The target was thioredoxin from a Delongbacteria bacterium, a small redox protein. The site lay around its WCGPC active-site motif and the neighbouring loops, and the binder was an antibody Fv. All structures and outcomes here were computed predictions, not measurements.

Target sequence: MGALHVSDKDFNKEVIKSDIPVLVDCWAEWCGPCRMVGPVIDKLADEYKGKFKITKLDVDHNRETATKYQIQSIPTMMIFVKGEVVDGFIGAHPEASIRAKLDKYIK

Starting binder: VH: QVQLVESGGGVVQPGRSLRLSCAASGFTFSDYIMHWVRQAPGKGLEWVAVISGSGDSKSYIESVKGRFTISRDNSKNTLYLQMNSLRVEDTAVYYCALERVDSYSGLDNWGQGTLVTVSS VL: DVVMTQSPLSLAVTLGQPASISCRSTQSLSGLAGIGFLNWFQQRPGQSPRRLIYKVSNRDSGVPDRFSGSESGTDFTLKISRVEAEDVGLYYCMQWALGAPTFGQGTKVEIK

The predicted pose of the binder on its target:
């Protein structure tokens, strides 16, 4: 299962218009720390299904979205609630830190 | 057993081009992220560029964007750096380095370097 | 851009005495200290860099146990418990938790 891969084409539908909070993991294939975090994000996507939508955005192939949200370093995670960025991380973080952040936005 | 050997350095005038090569052996080349790092004479280390194992994803330090191109030929186990519009400030020893995907330990092995001198 | 700052930039040490080199980000990177993507490299005179320490505190194979790495808050430290003549050279920290690697300026270690 794992995280949903979003793109410039479906970002509005999948992230902005989501009825539940969304995590966007901004990554690129060249990014070593991004690859280490990726499996953790996939695990969380399965665990939080229905409560938090967990997504990935490849910033090398989705430049419009990366530019719009001023993604200048990776990994970067953004948390969207009702279409607005309300929180996030810069850099790779342990699973426990990511969980703590997600849990803040679950009712 | 891991070996990285750079070549292609030399003395060139500003505005000219050079192509550096890094020949790799002792590991499955396509499974590794590759980097170029440079060191100007008497100065510190400066990261230059990175390329994914597949070659599809790349990033550069701002000062070389539009002038340098990192590439790889996985069938030849060779990493390249095409350096165009060279400037005096590009003068440095250029090292290739690998990043092991499965250990996530960063710049594990380095080559011996190749000197690029840009002078008029 | 992430800037890594080393201190001191130059260090003269008597043989057999300890040495300590610190490295920190000039910008707050709250995740950097907790994720372990900081490495230390040694460059002996006339040689290419070699990795000494990866993920903050893990010594590479063949690195003497007099070398150790640690973190305290947002600062990272490389210690040499008893400096030997072969330890002369340049030492660099490198972060790579924020995608592209960024090196410190380097610390020159000399014997006085």
């Amino acid at each position: 299962m794992g995280a949903l891969h979003v793109s410039d084409k479906d970002f509005n539908k999948e992230v902005i218009k989501s009825d539940i909070p969304v995590l966007v993991d901004c990554w690129a294939e060249w990014c070593g720390p991004c690859r280490m975090v990726g499996p953790v994000i996939d695990k969380l996507a399965d665990e939080y299904k229905g409560k938090f939508k967990i997504t990935k955005l490849d910033v090398d192939h989705n430049r419009e979205t990366a530019t719009k949200y001023q993604i200048q370093s990776i990994p970067t995670m953004m948390i969207f609630v009702k279409g607005e960025v309300v929180d996030g991380f810069i850099g790779a973080h342990p699973e426990a830190s990511i969980r703590a952040k997600l849990d803040k936005y679950i009712k | 057993q891991v070996q990285l050997v750079e070549s292609g350095g030399g003395v060139v005038q500003p505005g000219r081009s050079l192509r550096l090569s890094c020949a790799a052996s002792g590991f499955t080349f396509s499974d590794y992220i590759m980097h170029w790092v440079r060191q100007a004479p008497g100065k510190g280390l400066e990261w230059v560029a990175v390329i994914s194992g597949s070659g599809d994803s790349k990033s550069y330090i701002e000062s070389v964007k539009g002038r340098f191109t990192i590439s790889r030929d996985n069938s030849k186990n060779t990493l390249y750096l095409q350096m165009n519009s060279l400037r005096v400030e590009d003068t440095a020893v250029y090292y290739c380095a690998l990043e092991r995907v499965d250990s996530y330990s960063g710049l594990d092995n380095w080559g011996q370097g190749t000197l690029v001198t840009v002078s008029s | 851009d992430v800037v890594m700052t080393q201190s001191p930039l130059s260090l003269a040490v008597t043989l057999g005495q300890p040495a300590s080199i610190s490295c920190r980000s000039t910008q707050s990177l709250s995740g950097l200290a907790g994720i372990g993507f900081l490495n230390w490299f040694q460059q002996r005179p006339g040689q290419s860099p070699r990795r000494l320490i990866y993920k903050v505190s893990n010594r590479d194979s063949g690195v003497p146990d007099r070398f150790s790495g640690s973190e305290s808050g947002t600062d990272f430290t490389l210690k040499i418990s008893r400096v030997e003549a072969e330890d002369v050279g340049l030492y660099y920290c490198m972060q790579w938790a924020l995608g592209a690697p960024t090196f410190g300026q380097g610390t020159k270690v000399e014997i006085k």

Numbering runs sequentially along each chain, not by an antibody scheme. Binder residues are marked VH or VL; unmarked residues are the target's. Each mutant was built on the current lead, initially the starting binder, and replaced it only if predicted to be better.

## VH S57R

VH S57, in CDR-H2, lay against E29 and W30 and hydrogen-bonded to D60 and the W30 backbone. In the computational screen, arginine was predicted to weaken binding greatly. No reliable pose emerged, suggesting that this niche could not hold a long side chain.

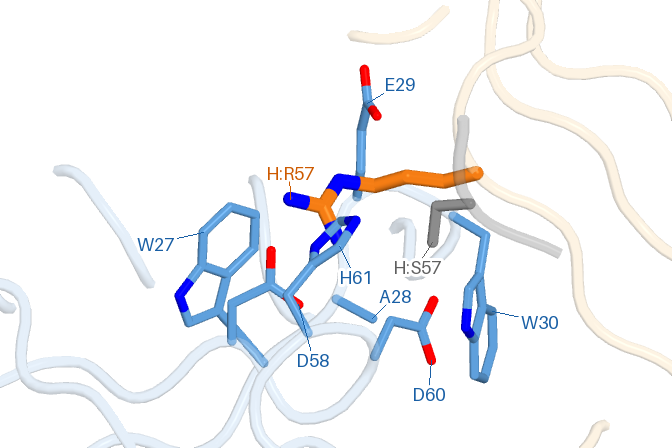
VH S57R overlaid on the earlier pose near E29, W30 and D60, with the old side chain gray, the new orange and target residues blue. Here and below, any dashes link polar atoms that lie close in one sampled model; only those that persist from model to model count as bonds in the text.

## VH S57E + VL G99R

Here the same serine changed along with VL G99 in CDR-L3, which shared a backbone hydrogen bond with I74. Carrying both substitutions, the modelled complex appeared far less stable than the current lead. Its pose was uncertain. Glutamate may have been repelled by E29 and D60, but either substitution could have been responsible.

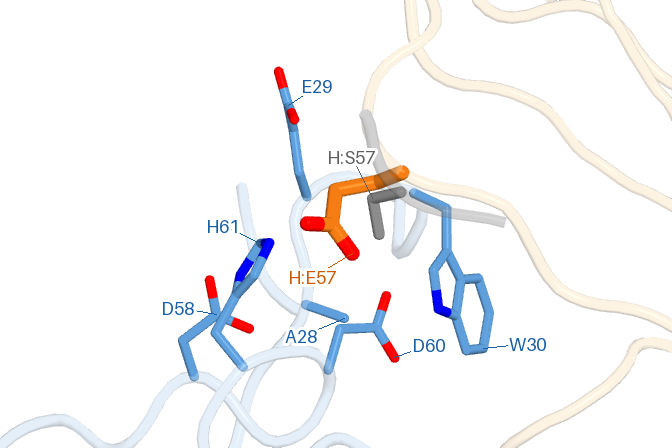
VH S57E overlaid on the earlier pose near E29, W30 and D60.

## VL L98W

VL L98, in CDR-L3, rested on I90. Predicted affinity with tryptophan was compromised. The ring touched both I90 and G91, so lost contact did not explain the result.

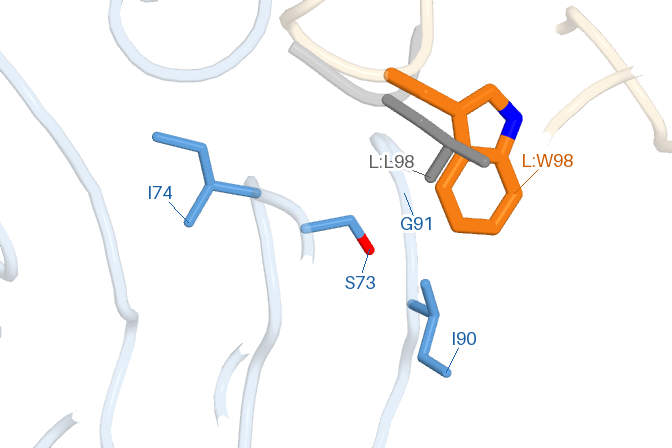
VL L98W beside I90 and G91.

## VH S52H + VH K58L

In CDR-H2, VH S52 hydrogen-bonded to E29 and nestled against it and W30, while VH K58 only grazed W30 and D60. In this mutant, predicted binding was far weaker than in the current lead. No dependable pose was found. Histidine may have crowded the serine's niche, although neither substitution was tested alone.

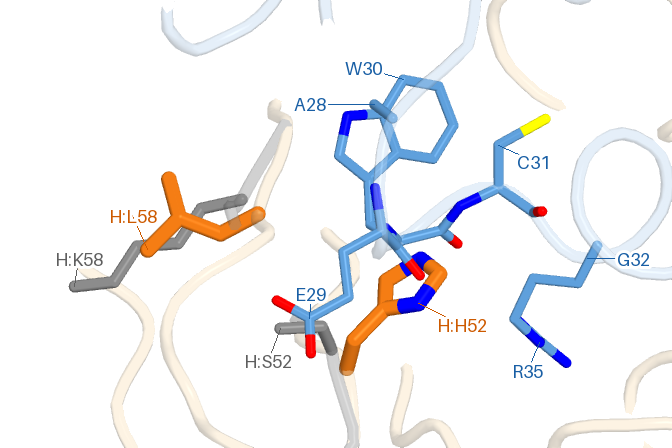
VH S52H + VH K58L overlaid on the earlier pose near E29 and W30.

## VH S57K

Lysine replaced the serine that hydrogen-bonded to W30 and D60. The screen predicted much weaker binding, with no convincing pose. Positive charge might seem to suit the acidic neighbours, but small size and a well-placed hydroxyl probably mattered more.

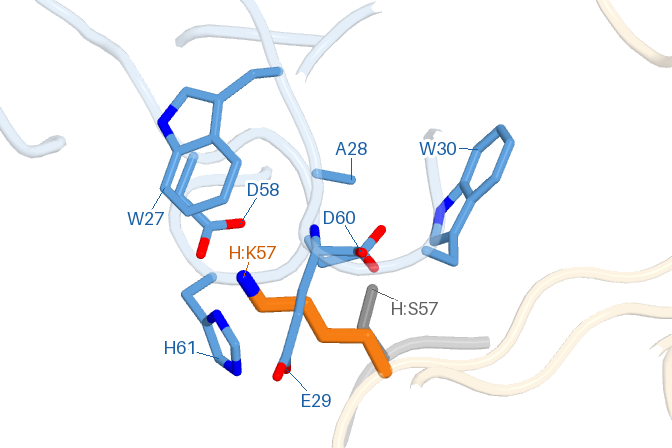
VH S57K overlaid on the earlier pose near E29, W30 and D60.

## VL G31N

VL G31, in CDR-L1, brushed A92 and H93. With asparagine, the modelled complex appeared about as stable as the current lead. The new residue also skimmed M36 and P94, apparently too lightly to matter.

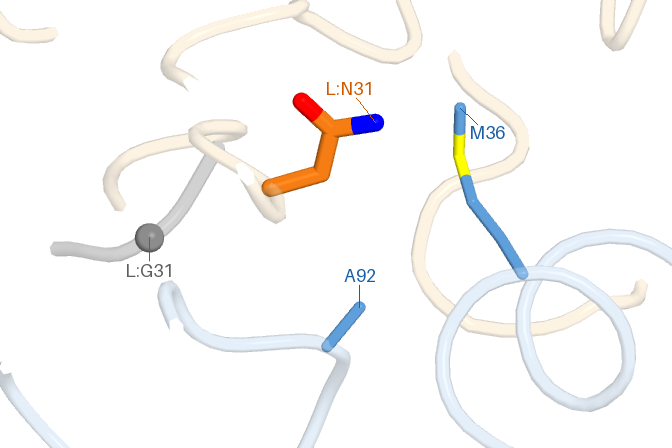
VL G31N near M36 and A92, with the old binder overlaid on the new pose.

## VL G99M

VL G99 held I74 through its backbone. Predicted affinity with methionine was reduced. That bond survived and the side chain reached W30, C31 and P33, but VH S57 lost its E29 contact and its hydrogen bond to W30. Despite new contacts with D60 and M36, the added bulk seemed to unsettle CDR-H2.

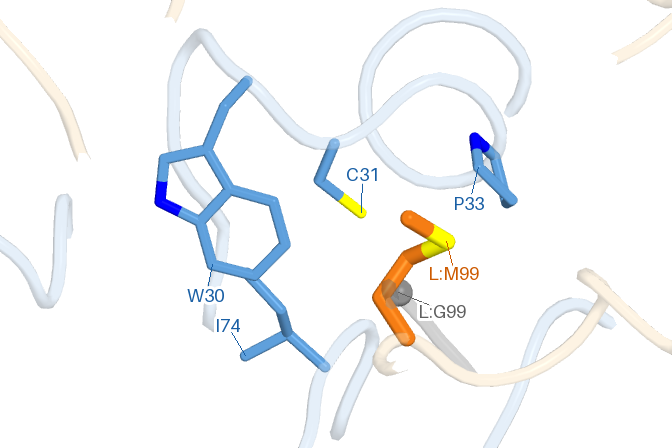
VL G99M among W30, C31, P33 and I74.

## VH I51R

VH I51, in CDR-H2, made only glancing contact with W30. In the arginine mutant, predicted binding was about as strong as in the current lead. Arginine found no lasting partner. Its loop traded packing on E29 and W30 for contacts with D60 and H61, perhaps an even exchange.

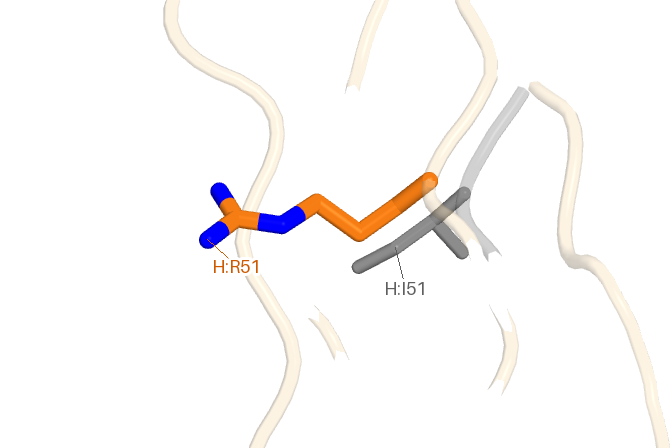
VH I51R, with no target residue close enough to draw.

## VL F37W + VL A97Y

VL F37, in CDR-L1, sat against P33, M36 and A92; VL A97, in CDR-L3, lightly touched P33, I74, P75, G91 and A92. Together, the substitutions were predicted to weaken binding severely. The pose could not be established. Two enlarged residues may have overfilled this region, though their effects were not separable.

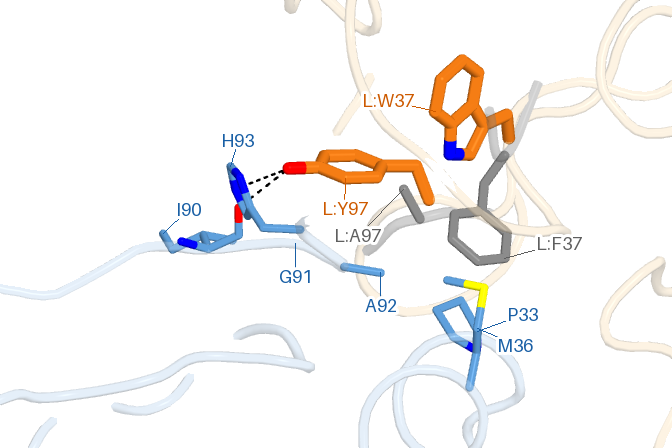
VL F37W + VL A97Y near P33, M36, G91 and A92.

## VH Y104D

VH Y104, in CDR-H3, covered R35 and M36. Carrying aspartate, the modelled complex appeared less stable than the current lead. M36 contact remained but R35 packing disappeared, and CDR-L3 gains at G91 and A92 did not compensate. A broad ring evidently suited this surface better than a short acid, despite the charge on R35.

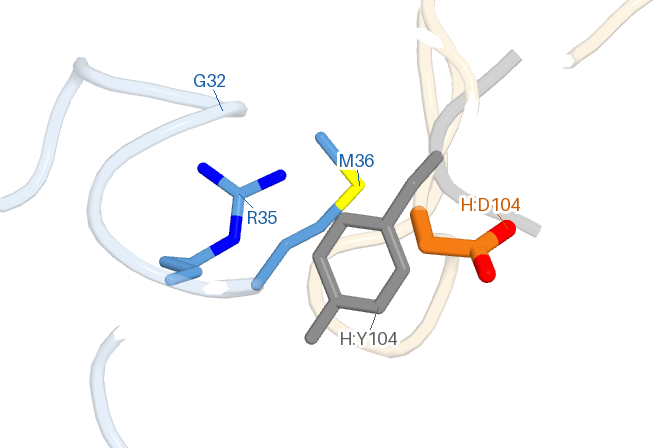
VH Y104D beside G32, R35 and M36.

## VH I33M

VH I33, in CDR-H1, leaned on W30. Predicted affinity with methionine was essentially unaltered. W30 contact persisted, as one nonpolar side chain plausibly stood in for another, and VL L32 reached M36 and V40 without evident benefit.

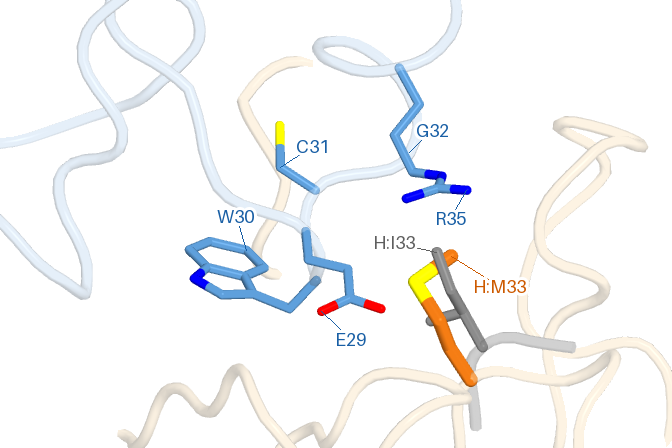
VH I33M near E29, W30 and R35.

## VH D56N + VH K58Y

VH D56, in CDR-H2, placed its negative charge near E29, and VH K58 skirted W30 and D60. In this mutant, predicted binding was stronger, and it became the current lead. VH N56 lightly touched E29 and H61, VH Y58 remained peripheral, and VL L32 gained contact with G91. Relief of charge repulsion was a plausible cause, but neither substitution was isolated.

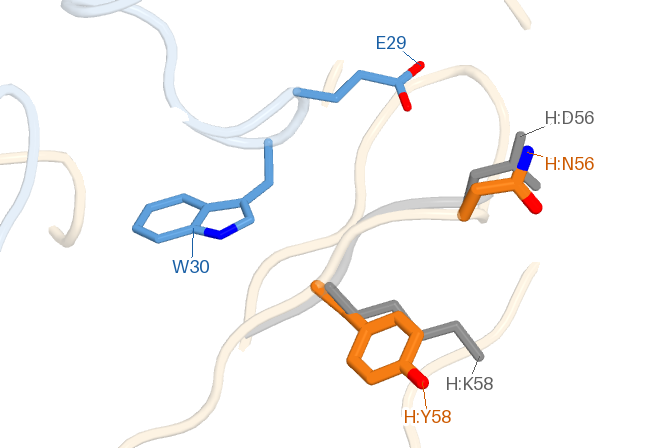
VH D56N + VH K58Y near E29 and W30.

## VH I33L + VH S59D

In the current lead, VH I33 only brushed the stretch from E29 to G32 and R35, while VH S59, in CDR-H2, lay against W30. The screen predicted weaker binding for the pair. Both new residues contacted W30 and VH S57 gained a hydrogen bond to the E29 backbone, but VL contacts with G32 and G91 were lost. Adding an acid near an acidic patch may have hurt, though leucine could also have contributed.

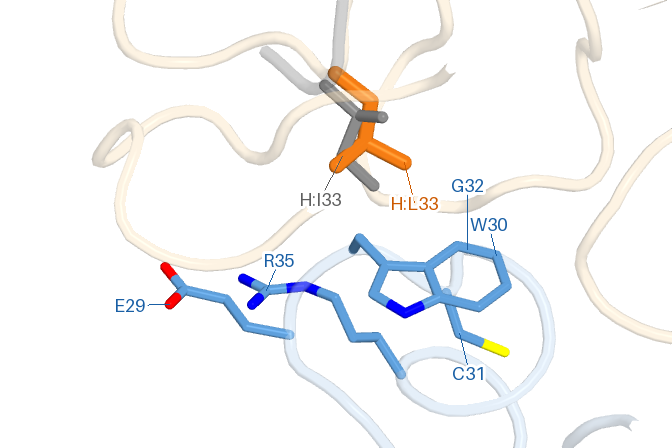
VH I33L near E29, W30 and R35.

## VL I35F

VL I35, in CDR-L1, rested on A92. With phenylalanine, the modelled complex appeared less stable than the current lead. The ring extended to H93 and P94, while CDR-L3 gained contacts with C31 and S73 and a backbone hydrogen bond to A92. These additions left the decline unexplained.

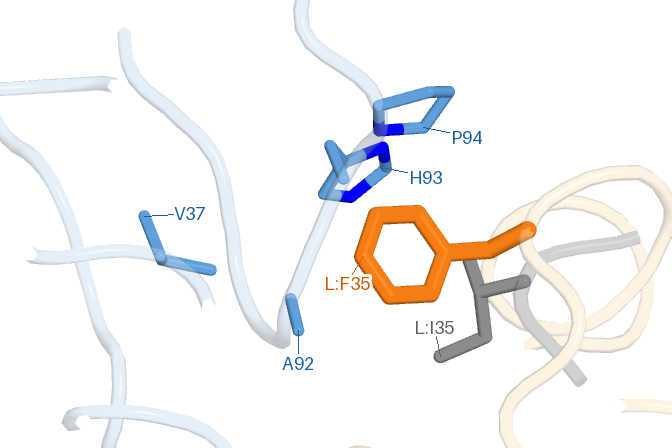
VL I35F beside A92, H93 and P94.

## VH S57R revisited

Arginine was tried again, now between VH N56 and VH Y58, where serine still bonded to W30 and D60. Predicted affinity was badly compromised. Again no trustworthy pose emerged, so the altered neighbours had apparently made no room.

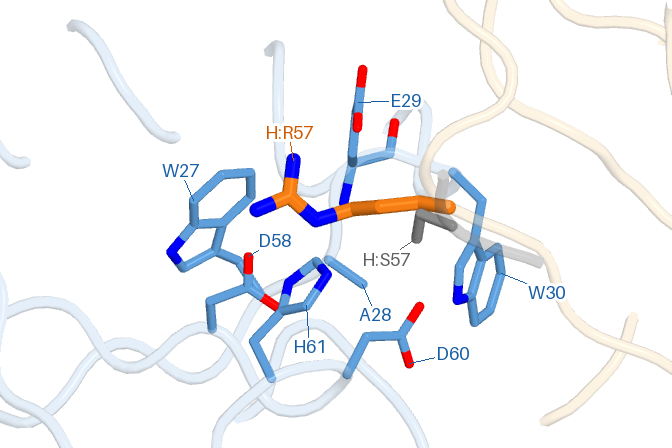
VH S57R overlaid on the earlier pose near E29, W30 and D60.

## VL I35F + VL W96Y

VL I35 contacted A92, and VL W96, in CDR-L3, covered G32 and P33. In the double mutant, predicted binding was stronger, making it the current lead. VL F35 lay on H93 and P94, VL Y96 kept both tryptophan contacts, and VL A97 formed a backbone hydrogen bond with A92, while VL F37 left P33. Since VL I35F alone had fared worse, VL W96Y made the difference in this background, perhaps because a smaller ring let the loops settle.

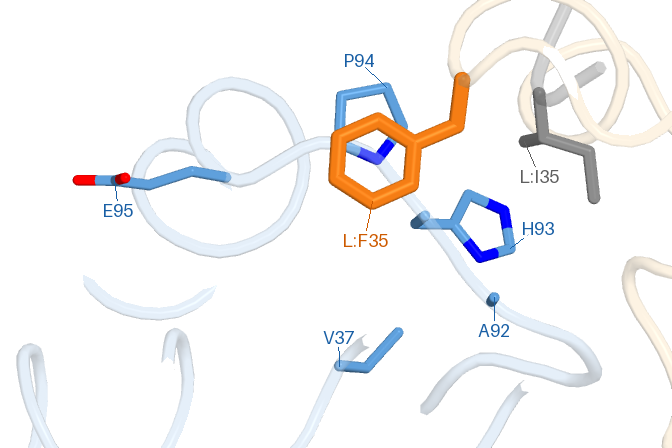
VL I35F beside A92, H93 and P94.

## VH S57W + VH Y58V

VH S57 retained its hydrogen bonds to W30 and D60, and VH Y58 just grazed the same residues. The screen predicted far weaker binding for these substitutions. No reliable pose formed. Tryptophan fitted the pattern of apparent crowding at VH position 57, although valine's share was unknown.

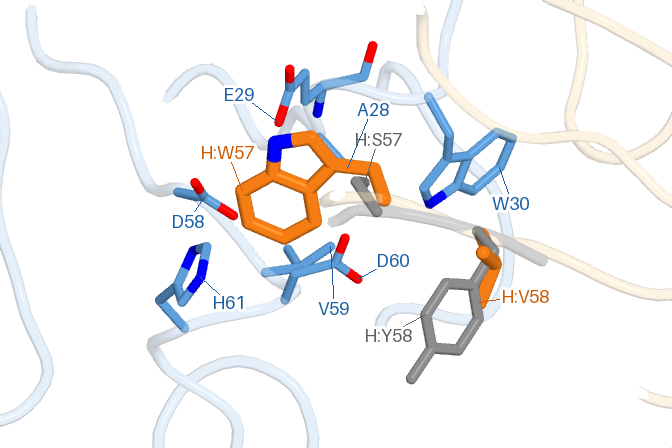
VH S57W + VH Y58V overlaid on the earlier pose near E29, W30 and D60.

## VL L32K

VL L32, in CDR-L1, lay against G91. Carrying lysine, the modelled complex appeared more stable, and this mutant became the current lead. Lysine made no persistent target contact and VL Y96 lost G32, so contacts did not explain the gain. A charged residue may simply have suited an exposed position.

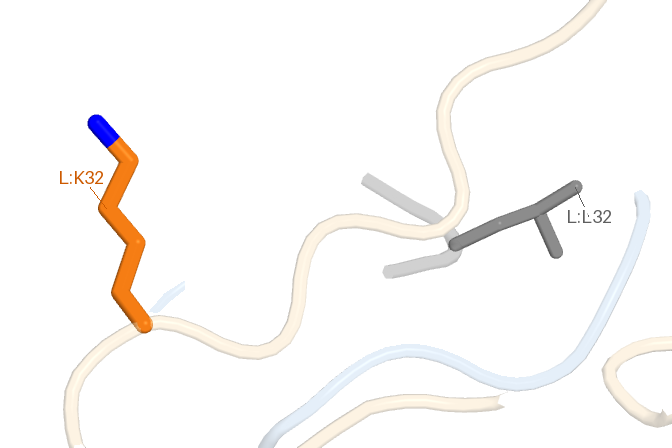
VL L32K, with the old binder overlaid on the new pose and no target residue close enough to draw.

## What the target favored

The best design carried VH D56N + VH K58Y + VL L32K + VL I35F + VL W96Y. It had a confidently modelled interface and was predicted to bind far better than the starting binder.

Final binder: VH: QVQLVESGGGVVQPGRSLRLSCAASGFTFSDYIMHWVRQAPGKGLEWVAVISGSGNSYSYIESVKGRFTISRDNSKNTLYLQMNSLRVEDTAVYYCALERVDSYSGLDNWGQGTLVTVSS VL: DVVMTQSPLSLAVTLGQPASISCRSTQSLSGKAGFGFLNWFQQRPGQSPRRLIYKVSNRDSGVPDRFSGSESGTDFTLKISRVEAEDVGLYYCMQYALGAPTFGQGTKVEIK

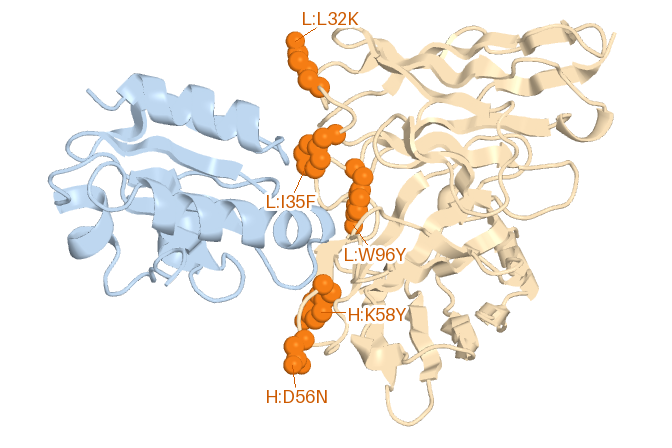
The final complex, with the target pale blue, the binder pale orange and side chains changed from the start as orange spheres.

The predictions favored compact CDR-H2 residues around E29 and W30: VH V50, S52 and S59 for packing, VH S54 to hydrogen-bond to E29, and especially VH S57 to bond to W30 and D60. They favored aromatic rings across the neighbouring surface, with VH Y104 on G32, R35 and M36, VL F37 on M36, A92 and H93, and VL Y96 on P33, paired with VL F35 on P94. Small VL A97 and VL G99 supplied backbone bonds to A92 and I74, with VL L98 against S73 and G91.

The predictions argued against long or bulky residues at VH position 57, extra bulk at VL positions 98 and 99, aspartate at VH position 104 and, more tentatively, acids near E29 and D60. Additional contacts alone did not reliably improve predicted binding.